Student: The target is an HTH hxlR-type domain-containing protein: MQRKTFADAECPIARSLERVGEWWSILIMRDALQGLRRFDEFSRSLDIAPNMLTRRLNALVEAGLLERQPYSQRPLRYQYVPTAKGEDFRVVLMAFVAWGNRHYAEEGQSVQLVERTSGRPVRSFMAALADGRTVPLEQCTVQAGPAASEEMRQRLAAMPERSELPAR

The starting minibinder is: SEEEELLDEIEEMVRAARRGEPLDKEEIEELLNRVGDDDVNLNLLLDYLLDVVEEGNEEDLREVLDDVEEEVRRIRRRARQ

In silico complex, binder last:
């Protein structure tokens, strides 16, 4: 992916894409968070060329999303375990499930996001605010944060969506 | 060097397999032990080759052998720089 502006270098979405923007990387994280650990398990699940799988697994380790752990010493063989940072990626996968089901499941939902204890399907996502309130995600937006460069502040202020919001 | 000898042995194993010689699980394990953690990509490819020999098919075998050979070539190119 070619970077378009200096401001995109500080964008958290763009930074995330540097770690998981390759096609297979998100699917590997899906499988790892569902319990697959070994190279052969990923290979059977994904129908990915072996040399590509090695490169994607190594990139995910470098990104700190997976940890490479020996599970055999003779011969030396590895498994891949999500790190704490990798476990936090679940929320991104949940968003993919919800969005994909909403727009790309003409035949109905093959995979559902459900509450673990009841099995009831999740209908929508809510944001928990620092003051304890919950609001629908549709009511949330982005703005310049405390670390934003002046270029980022100008970019965000100029966005058409931002001009429609109350002044801060 | 020990690394060059290892790479030569791996390439010869690939050539022998392409000629139709059966792969020896113990030979692959020995090569895997010698690679160890010195080259993670090669380790993973040899590890997968071991799985394919045990449970795979001819298409999987051909694909992993091609990838092993390509990885050996990549290692040799890096060594020349």
């Amino acid at each position: 992916m070619q970077r378009k502006t200096f401001a995109d270098a500080e964008c958290p979405i763009a930074r995330s894409l540097e770690r998981v923007g390759e096609w297979w990387s998100i699917l590997i994280m899906r499988d790892a968070l569902q319990g697959l650990r070994r190279f052969d398990e990923f290979s059977r699940s994904l129908d990915i060329a072996p040399n590509m799988l090695t490169r994607r697994l190594n990139a995910l380790v470098e990104a700190g999303l997976l940890e490479r752990q020996p599970y055999s010493q003779r011969p030396l063989r590895y498994q891949y375990v999500p790190t704490a940072k990798g476990e936090d990626f679940r929320v991104v996968l949940m968003a993919f499930v919800a969005w994909g089901n909403r727009h790309y499941a003409e035949e109905g939902q093959s995979v559902q996001l459900v509450e673990r204890t009841s099995g009831r399907p999740v209908r929508s996502f809510m944001a928990a605010l620092a003051d304890g309130r919950t609001v629908p995600l549709e009511q949330c937006t982005v703005q310049a944060g405390p670390a934003a460069s002046e270029e980022m502040r100008q970019r965000l202020a100029a966005m058409p969506e931002r001009s429609e919001l109350p002044a801060r | 060097s020990e690394e060059e000898e290892l790479l030569d042995e791996i390439e010869e194993m690939v050539r022998a397999a392409r000629r139709g010689e059966p792969l020896d699980k113990e030979e692959i394990e020995e090569l895997l032990n010698r690679v160890g953690d010195d080259d993670v990509n090669l380790n993973l490819l040899l590890d997968y080759l071991l799985d394919v020999v045990e449970e795979g098919n001819e298409e999987d075998l051909r694909e992993v052998l091609d990838d092993v050979e390509e990885e050996v070539r990549r290692i040799r190119r890096r060594a020349r720089q």

Tutor: All structures and binding effects here are computed rather than measured, so they may be mistaken.

Student: Is E63M/D67E/R74H in the binder bad news for binding?

Tutor: Yes, binding is predicted to weaken. In the starting design, the current lead, E63 rests against target P50, D67 hydrogen-bonds to target N51, and R74 sits near the similarly charged target R55. Easing that repulsion may not make up for disturbing the other contacts, but the mutant cannot be placed reliably on the target, so its contacts are unknown.

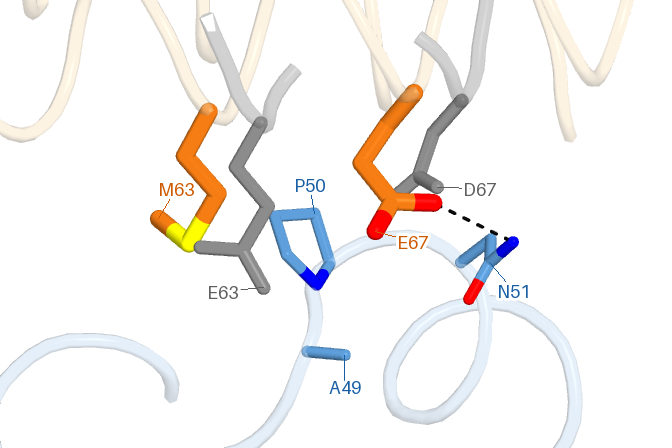
D67E and E63M near target A49, P50 and N51, with old side chains gray, new ones orange and target residues blue. Here and below, any dashes link polar atoms that lie close in one sampled model; some don't hold up in repeat predictions, and the text doesn't count them.

Student: Is the L32G mutant going to bind the target worse?

Tutor: Yes, far worse, by prediction. L32, in the binder's second helix, lies against target P75. Glycine removes that nonpolar side chain and tends to loosen helices, and either effect could explain why no dependable complex emerges.

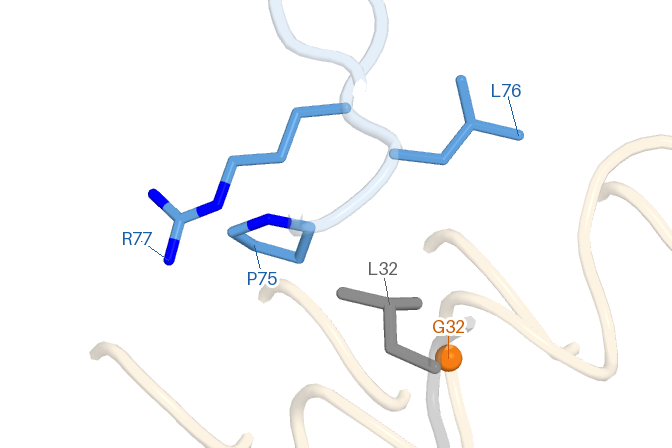
L32G beside target P75, L76 and R77.

Student: Does L32E/D67H/R74K lose or gain affinity relative to the current lead?

Tutor: It loses a great deal of predicted affinity, and its placement is uncertain. A charge replaces the leucine against target P75, a ring replaces the aspartate bonded to target N51, and lysine preserves the positive charge near target R55. Their effects cannot be separated.

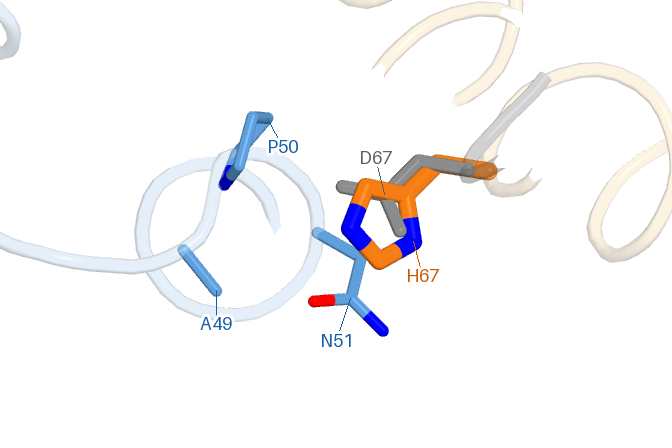
D67H beside target A49, P50 and N51.

Student: Is L32F/Y48F/E71V likely to hurt the interaction?

Tutor: Yes, it is expected to hurt badly. Binder Y48 touches target F39, S43 and P50 and hydrogen-bonds to S43, and phenylalanine lacks its hydroxyl. Binder E71 has no steady partner, while L32F adds bulk by target P75. Without a trustworthy structure, the missing hydroxyl is only one suspect.

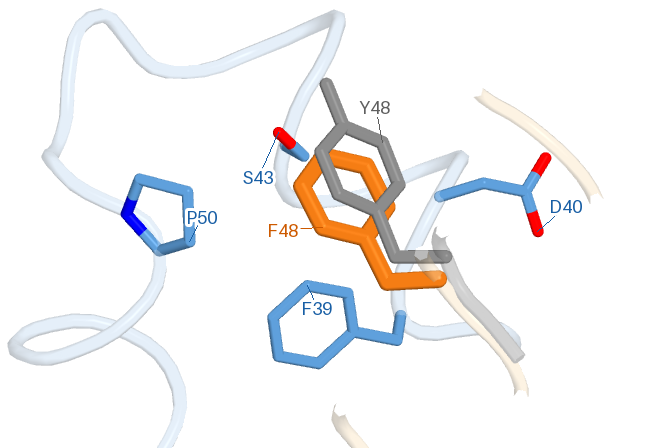
Y48F among target F39, D40, S43 and P50.

Student: Does the binder bind better with V40T/L44K/E71P?

Tutor: No, it is predicted to bind far worse, with no clear bound arrangement. Binder V40 leans on target R68, and L44 nestles among target F39, T54 and Y80. Lysine may be unwelcome so near that arginine, and proline could also break the binder's fourth helix.

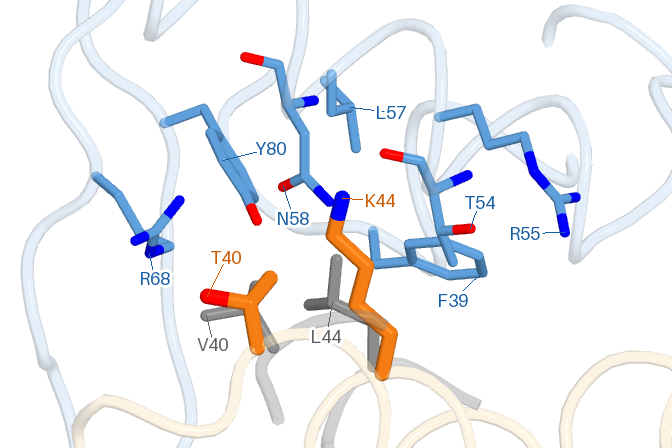
L44K and V40T laid onto the earlier design's pose, with target F39, T54, R55, L57, N58, R68 and Y80.

Student: Would D37V/D67E be bad news for binding?

Tutor: Yes, very bad news in the prediction. The binder's loop residue D37 only grazes target L76 and Y78, whereas D67 hydrogen-bonds to target N51, including its backbone. The longer glutamate might spoil that geometry, or valine might disturb the loop, but the modelled complex is too uncertain to tell.

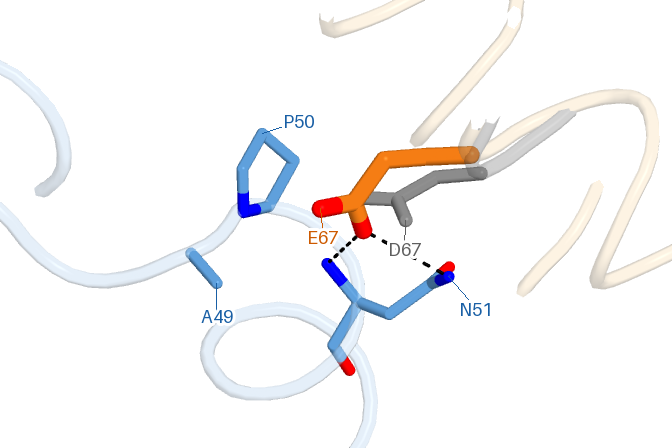
D67E next to target A49, P50 and N51.

Student: Is the D47Y mutant going to bind worse?

Tutor: Yes, its computed binding is far worse. D47, in the binder's third helix, forms a salt bridge with target R77. Tyrosine removes the charge and needs much more room, which plausibly explains why the mutant finds no convincing fit.

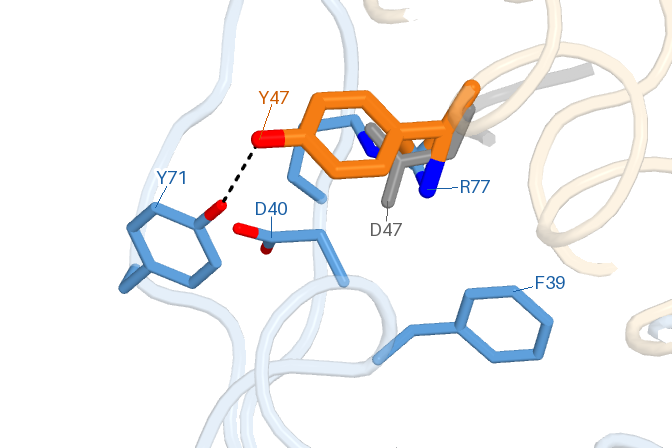
D47Y with target F39, D40, Y71 and R77.

Student: Does Y48W/E71K lose or gain affinity?

Tutor: Predicted affinity falls sharply, and the new contacts are unresolved. Tryptophan may not fit where binder Y48 meets target F39, S43 and P50, and it has no hydroxyl to offer S43. E71K also reverses a charge, which could matter even without a steady target contact.

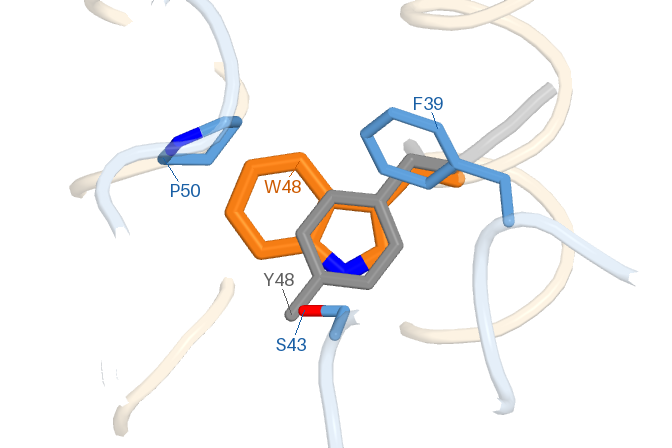
Y48W beside target F39, S43 and P50.

Student: Could you tell me whether G36Y/N41Q/E63F is likely to hurt?

Tutor: Yes, the predicted harm is large. Binder G36 sits in a loop skimming target L76 and Y78, N41 hydrogen-bonds to target N58, and E63 touches target P50. Every replacement is bigger, so crowding or loop strain is possible, though there is no reliable structure to confirm either.

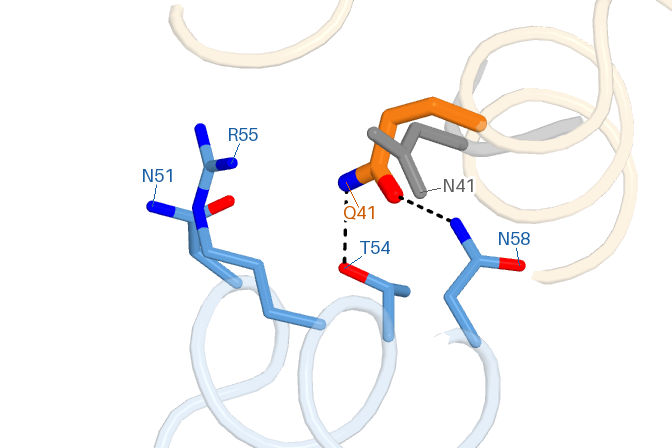
N41Q near target N51, T54, R55 and N58.

Student: Is binding better with N41H/L45F/D67E?

Tutor: No, it is predicted to be worse. These mutations alter the binder's hydrogen-bonding partners for target N58 and N51 and enlarge L45, which lies against target P50 and T54. The mutant's position is unclear, and the old contacts don't explain why the loss is milder than with D37V/D67E.

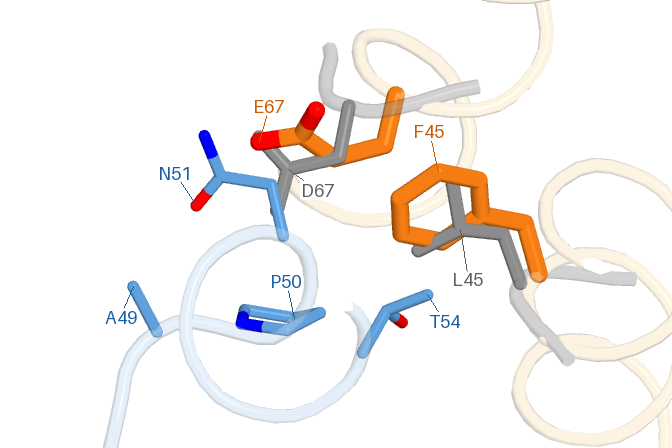
L45F and D67E with target A49, P50, N51 and T54.

Student: Is N43I/L45Q/D47E bad news for the binder?

Tutor: Yes, modelled binding drops steeply, with no settled fit. Binder N43 hydrogen-bonds to the backbone of target L76 and touches target Y78, and an isoleucine side chain cannot make that bond. Glutamine also makes position 45 polar, and glutamate lengthens the acid paired with target R77. Any of these could contribute.

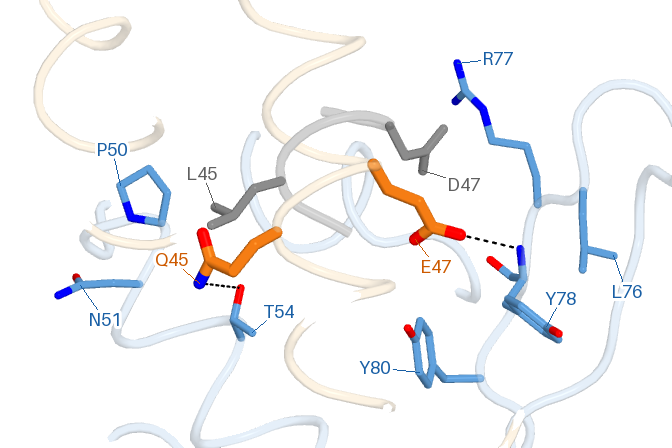
L45Q and D47E with target P50, N51, T54, L76, R77, Y78 and Y80.

Student: Will L45V/D47Y/D51N bind the target worse?

Tutor: Yes, far worse, the prediction says. Binder D47 and D51 both form salt bridges with target R77, and this mutant neutralizes both while shrinking L45. Its own contacts cannot be trusted, but D47Y alone already gives a large loss, so we learn little about the other mutations.

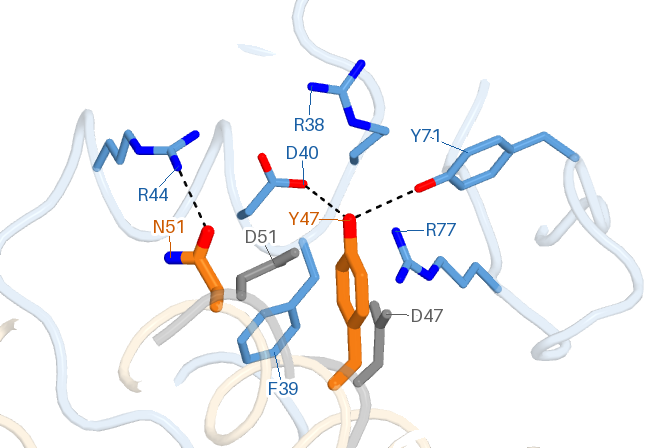
D47Y and D51N with target R38, F39, D40, R44, Y71 and R77.

Student: Does N43K alone lose or gain affinity?

Tutor: It is computed to lose heavily, leaving the starting design as the current lead. No well-defined complex appears. Lysine is probably too long to reproduce asparagine's bond to the backbone of target L76, and it brings positive charge toward an arginine-rich surface.

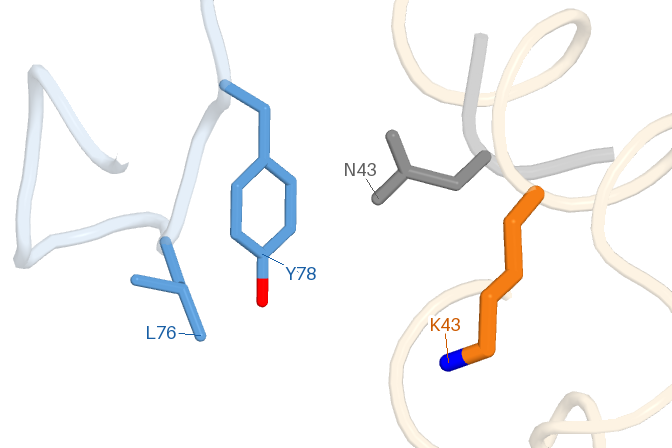
N43K beside target L76 and Y78.

Student: Is D37F/L45W/Y48I likely to hurt the interaction?

Tutor: Yes, it is predicted to hurt severely, and the mutant has no dependable placement. It adds large rings in the binder's loop and beside target P50 and T54, and removes the tyrosine bonded to target S43, so crowding and lost contact may both contribute.

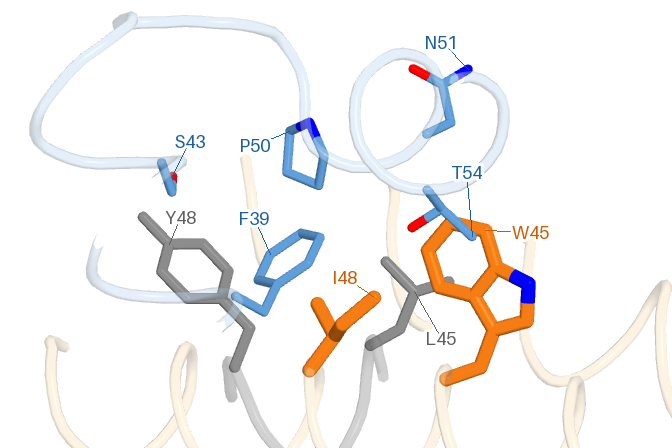
Y48I and L45W with target F39, S43, P50, N51 and T54.

Student: Does the binder bind the target better with L44M/D67Y?

Tutor: Yes, it is predicted to bind better, and this mutant becomes the current lead. Binder M44 keeps leucine's contacts with target F39, T54 and Y80 and also reaches L57 and N58. Binder Y67 trades hydrogen bonds to target N51 for packing against P50 and N51. Elsewhere, binder N43 leaves target Y78 and bonds to target R68, while binder D47 adds a backbone hydrogen bond with target R77. Broader packing may explain the gain, though neither mutation can be credited alone.

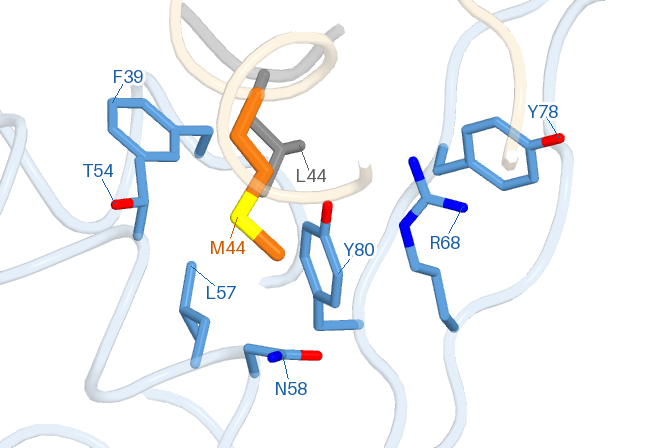
L44M among target F39, T54, L57, N58, R68, Y78 and Y80.

Student: Is adding D51S bad news for binding?

Tutor: No, the prediction is good news, and D51S joins the current lead. Binder D51 forms a salt bridge with target R77 but sits close to the negative target D40. Serine still touches D40 and hydrogen-bonds to R77, so it probably relieves repulsion while keeping a polar link. Binder E54 now forms a salt bridge with target R77, and binder N43 regains target Y78.

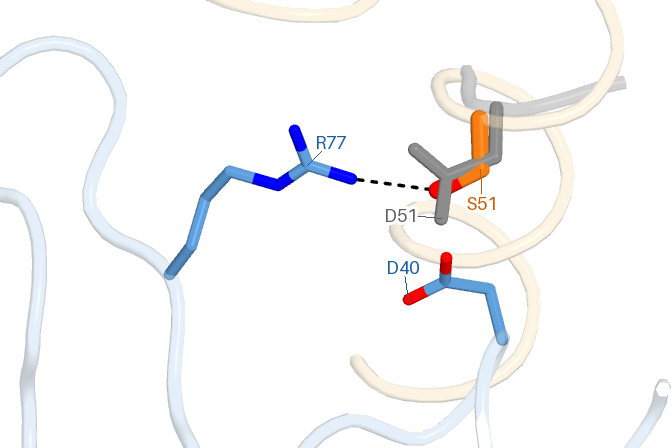
D51S beside target D40 and R77.

Student: Is the N41L/M44E/D47S mutant going to bind worse?

Tutor: No, it is predicted to bind far better and becomes the current lead. Binder N41 touches target T54 in the previous lead, whereas L41 spreads across target F39, P50, N51 and T54. Binder E44 gives up methionine's contacts with target T54, L57 and N58, but stays against F39 and Y80, hydrogen-bonds to Y80 and forms a salt bridge with R68. Binder S47 replaces the salt bridge to target R77 with a hydrogen bond and keeps the backbone bond.

Neighbors shift too: binder N43 switches its bond from target R68 to the backbone of L76, and binder Y48 reaches target R44. Wider nonpolar contact and a well-placed charge are plausible reasons, but no single mutation is isolated.

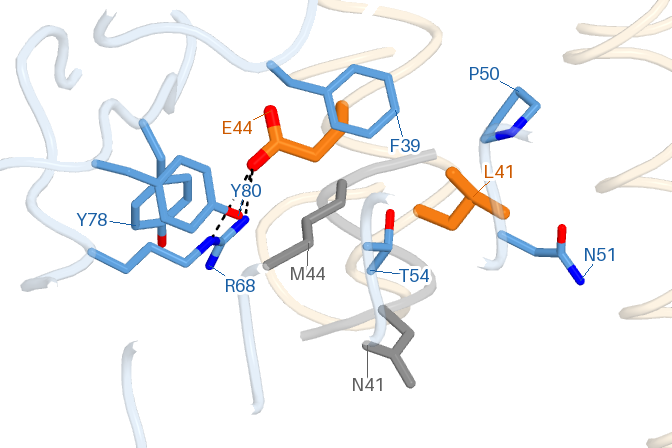
M44E and N41L with target F39, P50, N51, T54, R68, Y78 and Y80.

Student: Does L41Y lose or gain affinity relative to the current lead?

Tutor: Neither, as predicted affinity is about the same, so leucine stays. Binder Y41 keeps target P50, N51 and T54 and bonds to the backbone of N51, but loses F39. Binder E44 gains a hydrogen bond to target T54 and loses its salt bridge with R68, while binder V40 leaves T54. The gains and losses may cancel.

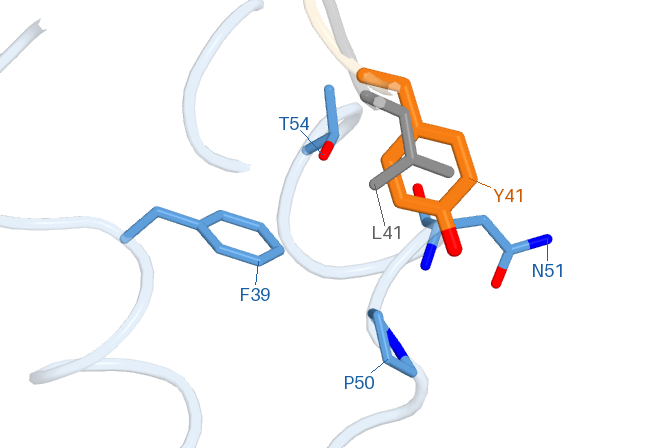
L41Y with target F39, P50, N51 and T54.

Student: Which design is best overall?

Tutor: The one carrying N41L/L44E/D47S/D51S/D67Y, predicted to bind far better than the start: SEEEELLDEIEEMVRAARRGEPLDKEEIEELLNRVGDDDVLLNELLSYLLSVVEEGNEEDLREVLDYVEEEVRRIRRRARQ

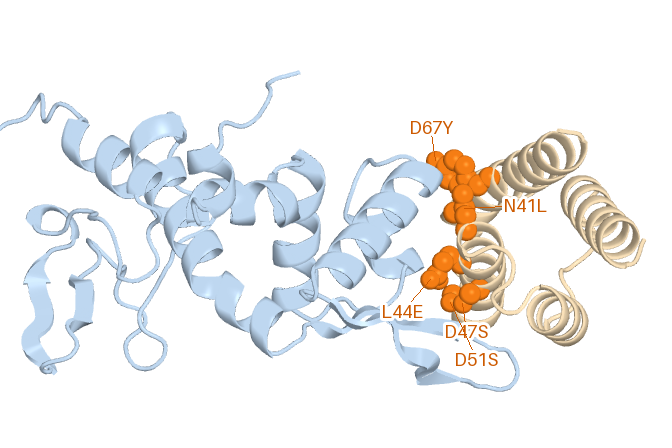
The whole final complex, with the target pale blue, the binder pale orange and side chains that differ from the start as orange spheres.

Student: What does this target want from a binder?

Tutor: The predictions favor an interface carried by the binder's third helix. Position 41 suits leucine or tyrosine against target P50 and T54, position 44 suits glutamate reaching target R68 and Y80, and position 48 keeps tyrosine against target F39 and S43. Small polar side chains at 47 and 51 bond to target R77, and asparagine at 43 holds the backbone of target L76. At the edges, binder L32 and Y67 cover target P75 and P50, while binder D37, E54, E55 and D60 pair with target arginines.

The predictions argue against glycine at 32, lysine at 43, tyrosine at 47 and aspartate at 51 beside target D40. Mutants that replace binder L45 or Y48 also fare poorly, though always alongside other mutations, so that warning is less certain.